Interviewer: What chemical problem does this site on the DUF4102 domain-containing protein from Orbaceae pose for a nanobody?

Designer: It mixes lysines and arginines with exposed backbone and hydrophobic side chains across loops, strands and a helix. A binder has to accommodate positive charge while covering nonpolar surface. All structures and outcomes here are computed predictions, with no experimental measurement behind them.

Interviewer: The target sequence is: MARKTHPLTDTQIKAAKPRDKDYSLFDGGGMYLLVKSNNSKIWRFKYTRPYAKKGALISFGSYPEVSLQQARKQRDEARGLIKQGVDPQEHKTEQEQRKHDEITITLKR

The starting nanobody is: QVQLQESGGGLVQPGGSLRLSCTASESFFFINIMGWYRQISGKERELVARINILTGDTDYSDSVKGRFTITRDNTKNTVYLQMNSLKRGDTAVYYCNADYDDDDGEEEIWGQGTQVTVSS

In silico complex, binder last:
């Protein structure tokens, strides 16, 4: 299977400096790092929603708080969910709601 | 499957201008970078210009800087190459190229090519 985008390295990410305009460093598999002109570096992931047949975009957080390895783990988990017919954005929202509900239930005493 | 359709090639005199168009068969949402490569007869395919579809950031080979301009129209799923001050050395087949990348993997897409001939 031919790969058209070379995977990122930590060296490339550390060397990435802001430019006058935003630019992207692509890791493949739908994931890229958006380097903003203010030097914010944001992990982005593009995918097709399993049931809606429509493109979606989610963020895995900012570099360096989210490392390359952590972003790749999130991408691989999201890709696994998609193959099971589960929308990663909906799955994440449901988990966040469950944690919130659990905290709320615990505090109601 | 995304497909690319080029148009706008032809015969032009030295010093003249042409505008190439490349239209994707679907939305640019999964396209990272689009661009133009050319193959001069007897040589390897070489980069001419490319544009980051998300940000608009552009990159040009040295041989075309100041003469060629790549632009995008995301509403028409189309990129353009404005080619000014054409020289005989610009004669080539020009190929549109896209880096398509989604959750299922990445793939490089090529158009069929369009001939540009700069001749008196």
């Amino acid at each position: 299977m031919a790969r058209k985008t070379h995977p990122l390295t930590d060296t490339q990410i550390k060397a990435a400096k802001p430019r006058d305009k935003d630019y992207s460093l692509f890791d493949g598999g739908g994931m890229y790092l958006l380097v903003k002109s203010n030097n914010s570096k944001i992990w982005r992931f593009k995918y097709t929603r399993p049931y809606a047949k429509k493109g979606a975009l989610i963020s895995f957080g900012s570099y360096p708080e989210v490392s390359l390895q952590q972003a790749r783990k999130q991408r691989d988990e999201a890709r696994g969910l998609i193959k099971q017919g589960v929308d990663p954005q909906e799955h994440k929202t449901e988990q966040e709601q469950r944690k919130h509900d659990e905290i709320t239930i615990t505090l109601k005493r | 499957q995304v497909q690319l359709q080029e148009s706008g090639g032809g015969l032009v005199q030295p010093g003249g201008s042409l505008r190439l168009s490349c239209t994707a068969s679907e939305s640019f949402f999964f396209i990272n970078i689009m661009g133009w490569y050319r193959q001069i007869s007897g040589k390897e395919r070489e980069l001419v210009a490319r544009i980051n579809i998300l940000t608009g950031d552009t990159d040009y080979s040295d041989s075309v800087k100041g003469r060629f301009t790549i632009t995008r129209d995301n509403t028409k799923n189309t990129v353009y190459l404005q080619m000014n001050s054409l020289k005989r050395g610009d004669t080539a087949v020009y190929y549109c190229n896209a880096d398509y990348d989604d959750d299922d993997g990445e793939e490089e897409i090529w158009g069929q090519g369009t001939q540009v001939t700069v001749s008196s």

Numbering runs sequentially along each chain, without an antibody scheme. What does F29M do in the binder's CDR1?

Designer: The ranking is essentially unchanged, so the start remains the running best. Methionine keeps phenylalanine's contact with target G55 and A56 and trades K46 for L57, while binder E106 loses its salt bridge to target R3. A flexible hydrophobic side chain seems an adequate substitute here.

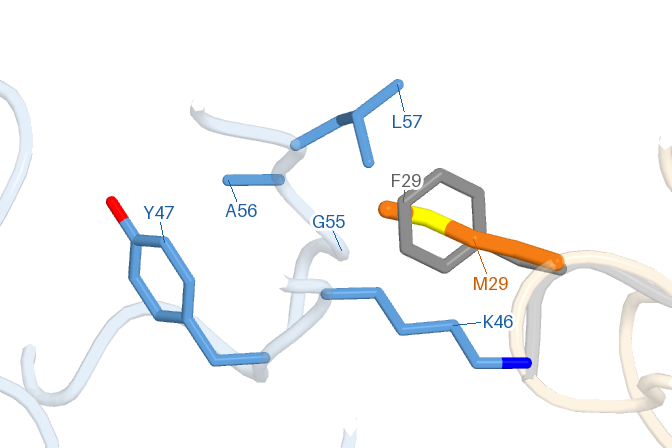
F29M, with the old side chain gray, the new one orange, and target K46, G55, A56 and L57 blue. Only one of the repeated predictions is pictured each time, with dashes for its possible hydrogen bonds; some don't hold up in repeat predictions, and the text doesn't count them.

Interviewer: And D103E, in CDR3?

Designer: It ranks higher and becomes the running best. Both acids lie against target F45, Y47 and I82 and hydrogen bond to the T48 backbone and, through their own backbone, to R79. Binder D99 and E106 lose polar contacts, so the contacts do not explain the gain.

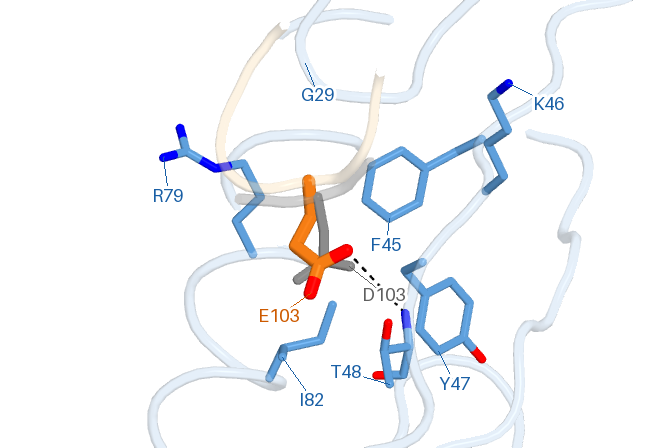
D103E among target F45, Y47, T48, R79 and I82.

Interviewer: What about the same swap next door, D102E?

Designer: The modelled interaction gets weaker, and aspartate stays. Either residue makes a backbone-to-backbone hydrogen bond with target G30, and binder F29 even gains a bond to target K46. Nothing in these contacts accounts for the drop.

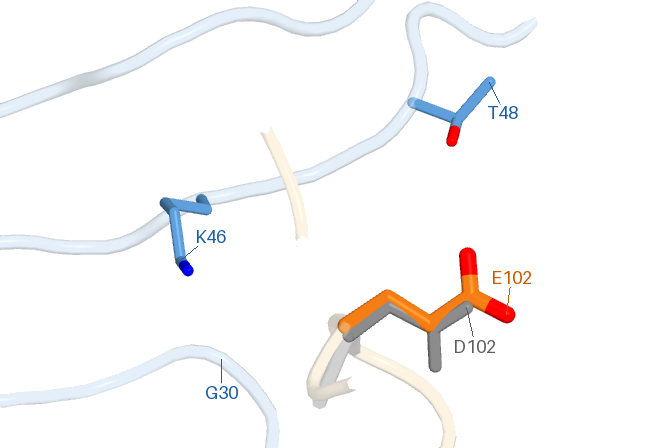
D102E beside target G30, K46 and T48.

Interviewer: How does N32G+E108Y fare?

Designer: It ranks far lower. In CDR1, glycine gives up asparagine's hydrogen bond to target K46 and most of its contact with F26. In CDR3, tyrosine still meets target R3 but cannot keep glutamate's salt bridge. Either loss could matter, and this variant cannot separate them.

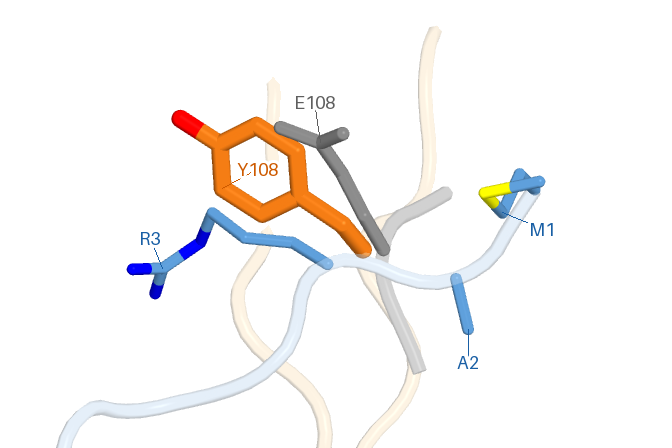
E108Y near target M1, A2 and R3.

Interviewer: What happens with E106P in CDR3?

Designer: It ranks about level and is not kept. Proline still rests against target T5, without glutamate's hydrogen bond. Binder D99 now bonds to that threonine and binder I33 reaches target R3, which may offset the loss.

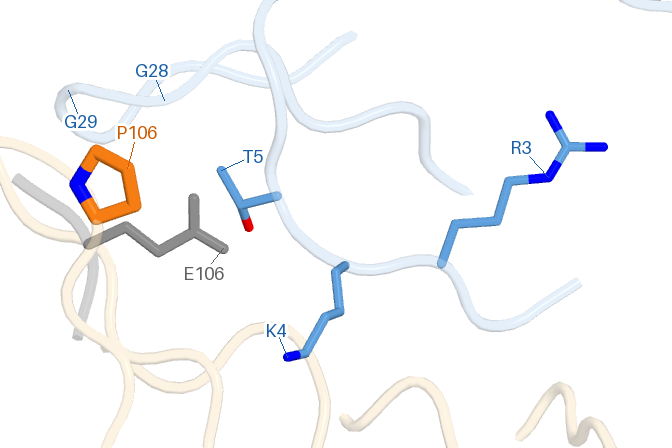
E106P with target R3, K4, T5, G28 and G29.

Interviewer: In CDR2, what does N52D+T55D do?

Designer: The modelled interaction gets stronger, and both edits are carried forward. Binder D52 settles against target F26, which asparagine only grazed. Binder D55 keeps contact with target Y23 but loses threonine's hold on D22, and binder I33 leaves target F26. Added negative charge may suit this basic target, though no new salt bridge appears and neither edit can be credited alone.

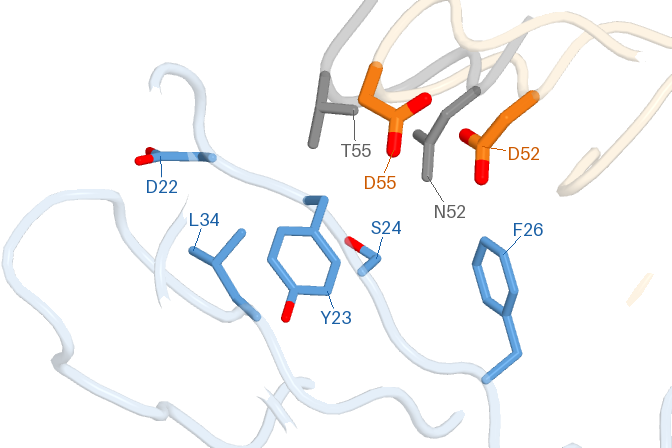
N52D+T55D beside target D22, Y23, S24 and F26.

Interviewer: And F30W in CDR1?

Designer: That variant ranks far below the running best. Phenylalanine fits against target K46, Y47, T48 and G55, whereas with tryptophan no reliable binding arrangement emerges. The larger ring may not fit, but that is an inference.

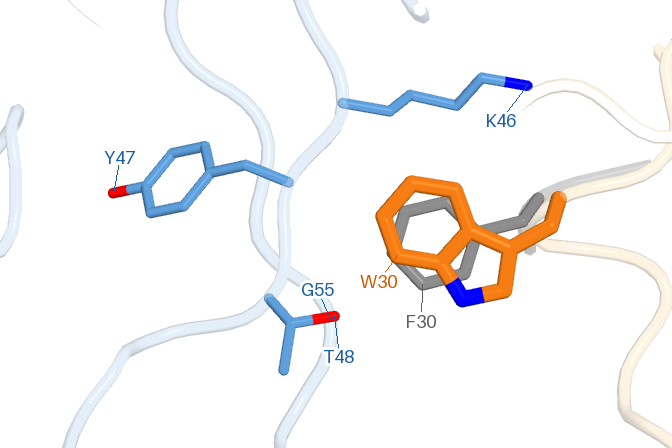
F30W with target K46, Y47, T48 and G55.

Interviewer: What comes of F29V+N97Y?

Designer: A much weaker modelled interaction. Beforehand, binder F29 covers target K46, G55 and A56, and N97 in CDR3 hydrogen bonds to target K4. The variant cannot be placed with confidence, so I cannot tell whether the short, branched valine or the bulky tyrosine is responsible.

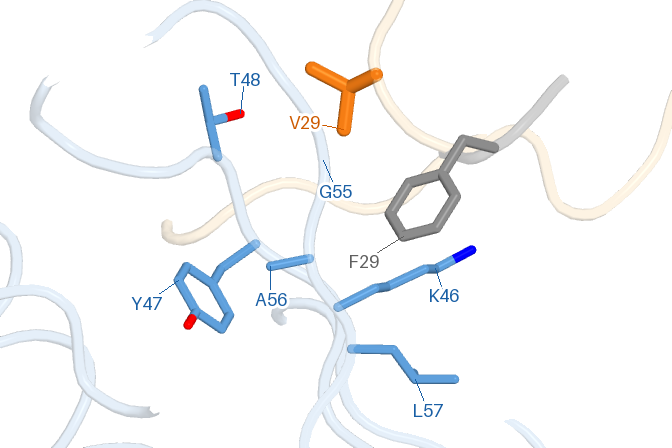
F29V laid onto the earlier design's pose, near target K46, G55 and A56.

Interviewer: How about N97A+E107F, both in CDR3?

Designer: This also ranks far lower, with an uncertain pose. Alanine cannot make asparagine's side-chain bond to target K4, and phenylalanine replaces an acid that only brushes target R3. Both variants that alter binder N97 fare badly, which suggests it matters, but each carries another edit.

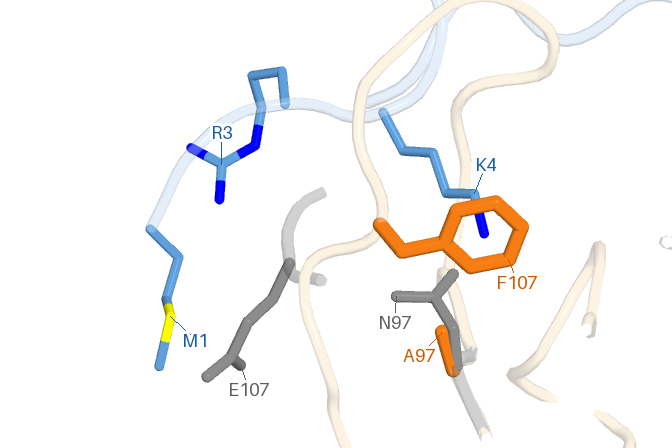
N97A+E107F overlaid on the earlier design's pose, with target M1, R3 and K4.

Interviewer: What does F30H+E108W give?

Designer: The modelled interaction weakens sharply, leaving no trustworthy pose. Histidine puts a more polar ring where phenylalanine meets the target strand from K46 to T48. Tryptophan replaces a glutamate that by now only skims target M1, A2 and K4. Lost hydrophobic packing at binder position 30 is a plausible cause, though not an isolated one.

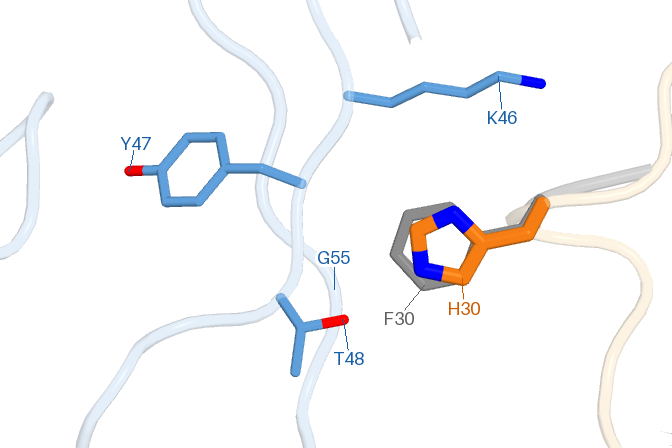
F30H laid onto the earlier design's pose, beside target K46, Y47, T48 and G55.

Interviewer: What does E106P do now that the CDR2 edits are present?

Designer: It ranks higher and joins the running best. Proline again keeps contact with target T5 while giving up the hydrogen bond. This time binder N32 bonds to target T5 and binder R50 to the target A2 backbone, while binder I33 meets target R3. An edit's value can evidently depend on the rest of the binder.

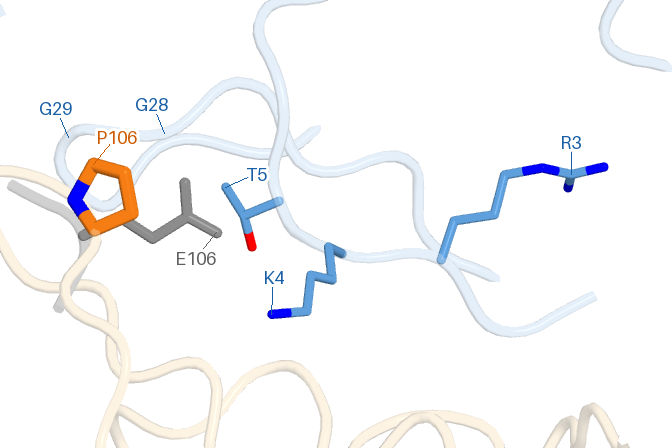
E106P alongside target R3, K4, T5, G28 and G29.

Interviewer: And F30L?

Designer: It ranks much lower. Leucine retains target Y47 but loses K46, T48 and G55, and binder D57 lets go of target M1 and A2. Taken with tryptophan and histidine, this suggests the position needs phenylalanine's particular size, flatness and nonpolar character.

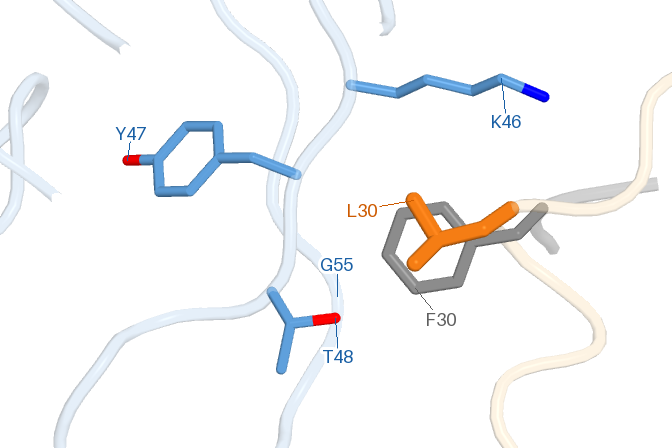
F30L with target K46, Y47, T48 and G55.

Interviewer: What about E103I+E108W in CDR3?

Designer: The modelled interaction strengthens, making this the running best. Isoleucine loses target Y47 and the bond to T48, but keeps F45, I82 and the backbone bond to R79, and now lies against that arginine too. Tryptophan exchanges a salt bridge with target K4 for packing along A2, R3 and K4. Binder D104 gains a salt bridge to target K83, although binder F30, I33 and R50 shed contacts. Nonpolar packing may suit both patches, since lysine and arginine have hydrocarbon stems, but the credit belongs to the pair.

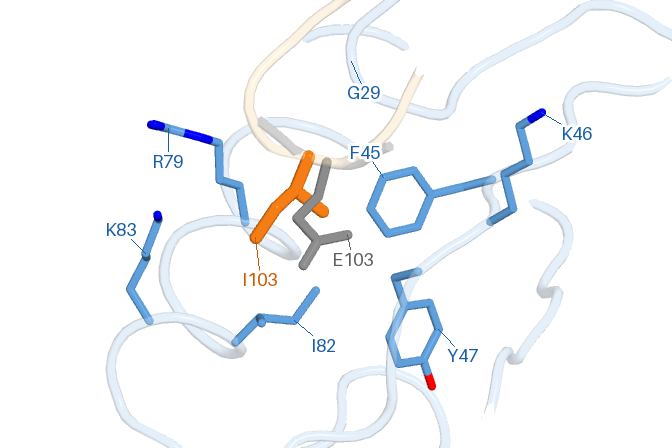
E103I among target F45, Y47, R79, I82 and K83.

Interviewer: How does N32V fare in CDR1?

Designer: It ranks lower. Valine still touches target F26 but cannot reproduce asparagine's hydrogen bonds to T5 and K46. Binder D52 and L54 also lose packing. The amide apparently helps by linking separate parts of the target.

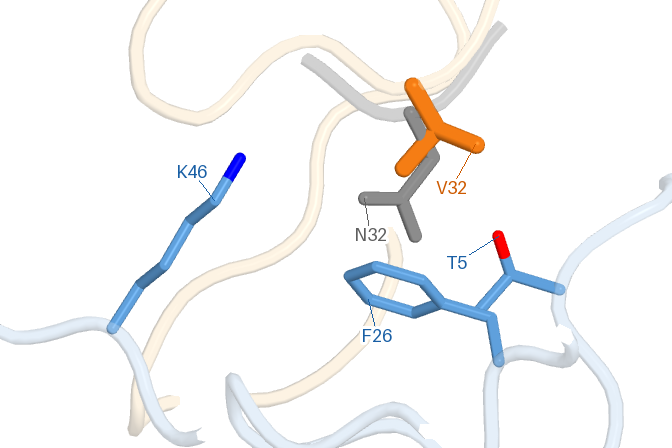
N32V with target T5, F26 and K46.

Interviewer: And N32R+P106R?

Designer: The modelled interaction gets far weaker. Both arginines land near target R3, where like charges probably repel. Binder N32's hydrogen bonds disappear, as does proline's backbone bond to target K4, and CDR2 loses packing. A new bond from binder R106 to target T5 does not appear to compensate.

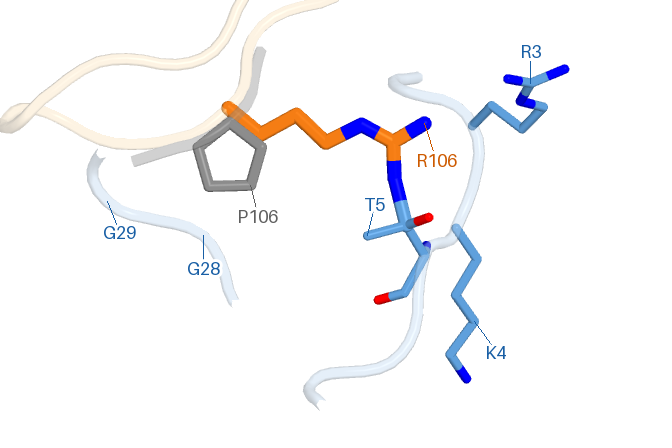
P106R near target R3, K4 and T5.

Interviewer: What does I31L+D52Q do across CDR1 and CDR2?

Designer: It ranks below the running best. Binder residue 31 hardly reaches target K46 in either form. Glutamine loosens aspartate's contact with target F26 and removes a negative charge, while binder F29 loses its backbone bond to target K46. Either edit could contribute.

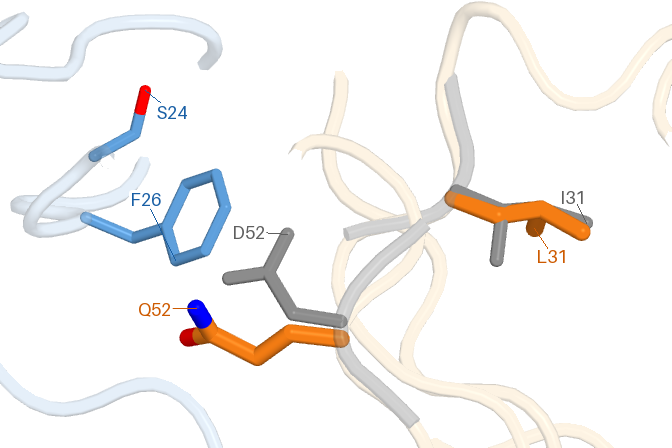
I31L+D52Q with target S24 and F26.

Interviewer: What about D99S+D102W in CDR3?

Designer: The variant ranks far lower and has no dependable pose. Binder D99 had nestled against target K4 and T5, hydrogen bonding to the threonine's side chain and backbone, while binder D102 bonded to target G30 through its backbone. Serine may be too short or tryptophan may disturb the loop, but neither can be confirmed.

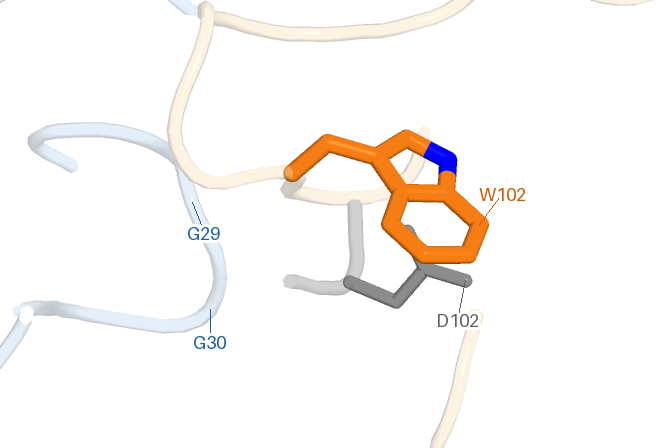
D102W overlaid on the earlier design's pose, beside target G29 and G30.

Interviewer: And D99N+P106T?

Designer: A weaker modelled interaction results. Asparagine holds no lasting contact where aspartate gripped target K4 and T5, and threonine leaves those same residues to hover by target G28 and G29. Binder D52 and D55 gain salt bridges to target K4, apparently too little to repay the lost CDR3 contacts.

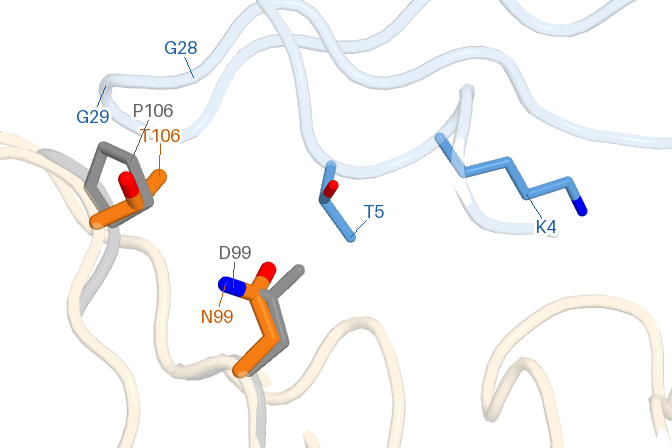
D99N+P106T with target K4, T5, G28 and G29.

Interviewer: How does L54F+P106Q turn out?

Designer: It ranks much lower. In CDR2, leucine sits against target F26 and Y32, whereas phenylalanine shifts to D22, Y23 and L34. In CDR3, the backbone bond moves from target K4 to R3 with glutamine. Binder F29, N32 and D52 also lose contacts, suggesting that the pair disturbs the wider fit.

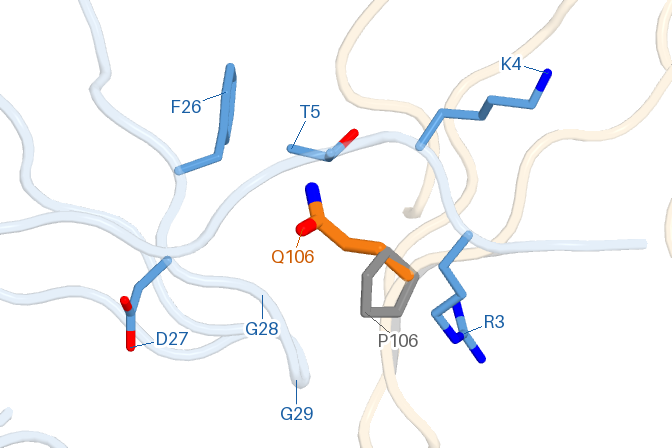
P106Q near target R3, K4, T5 and G28.

Interviewer: Which design is best overall?

Designer: The one carrying N52D+T55D+D103I+E106P+E108W. It ranks far higher than the start, and its interface is predicted with confidence.

Its sequence is: QVQLQESGGGLVQPGGSLRLSCTASESFFFINIMGWYRQISGKERELVARIDILDGDTDYSDSVKGRFTITRDNTKNTVYLQMNSLKRGDTAVYYCNADYDDIDGPEWIWGQGTQVTVSS

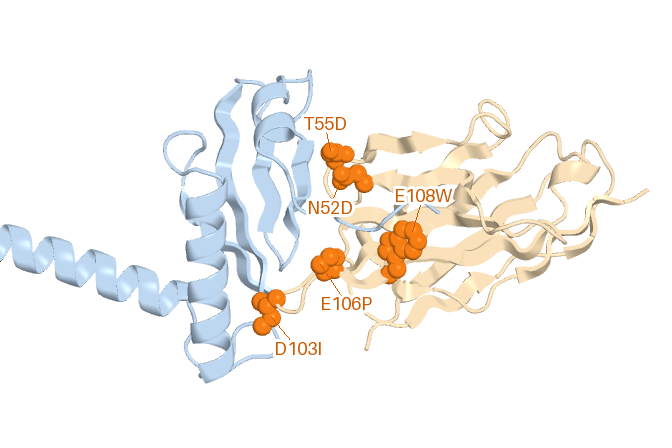
The whole final complex, with the target pale blue, the binder pale orange and side chains that differ from the start as orange spheres.

Interviewer: So what does this target want from a binder?

Designer: The predictions favor closely fitted hydrophobic groups surrounded by acids and hydrogen bonds. In CDR1, that means phenylalanine at 30 against the target's K46 to T48 strand, phenylalanine or methionine at 29, and asparagine at 32 to link target T5 and K46. In CDR2, they favor aspartates at 52 and 55 as a pair, with L54 on target F26 and Y32 and binder D57 facing target R19.

In CDR3, the favored design holds the target's N-terminal stretch with aspartate at 99, proline at 106 and tryptophan at 108. Binder D101 and D102 bond to the backbone of the target's glycine loop. Isoleucine at 103, supported only together with W108, covers target F45 and I82, while binder D104 pairs with target R79 and K83.

The predictions argue against replacing binder F30, removing the amide at 32, lengthening D102 or bringing positive charge near target R3. Paired edits also give reason for caution about changing binder N97 or D99.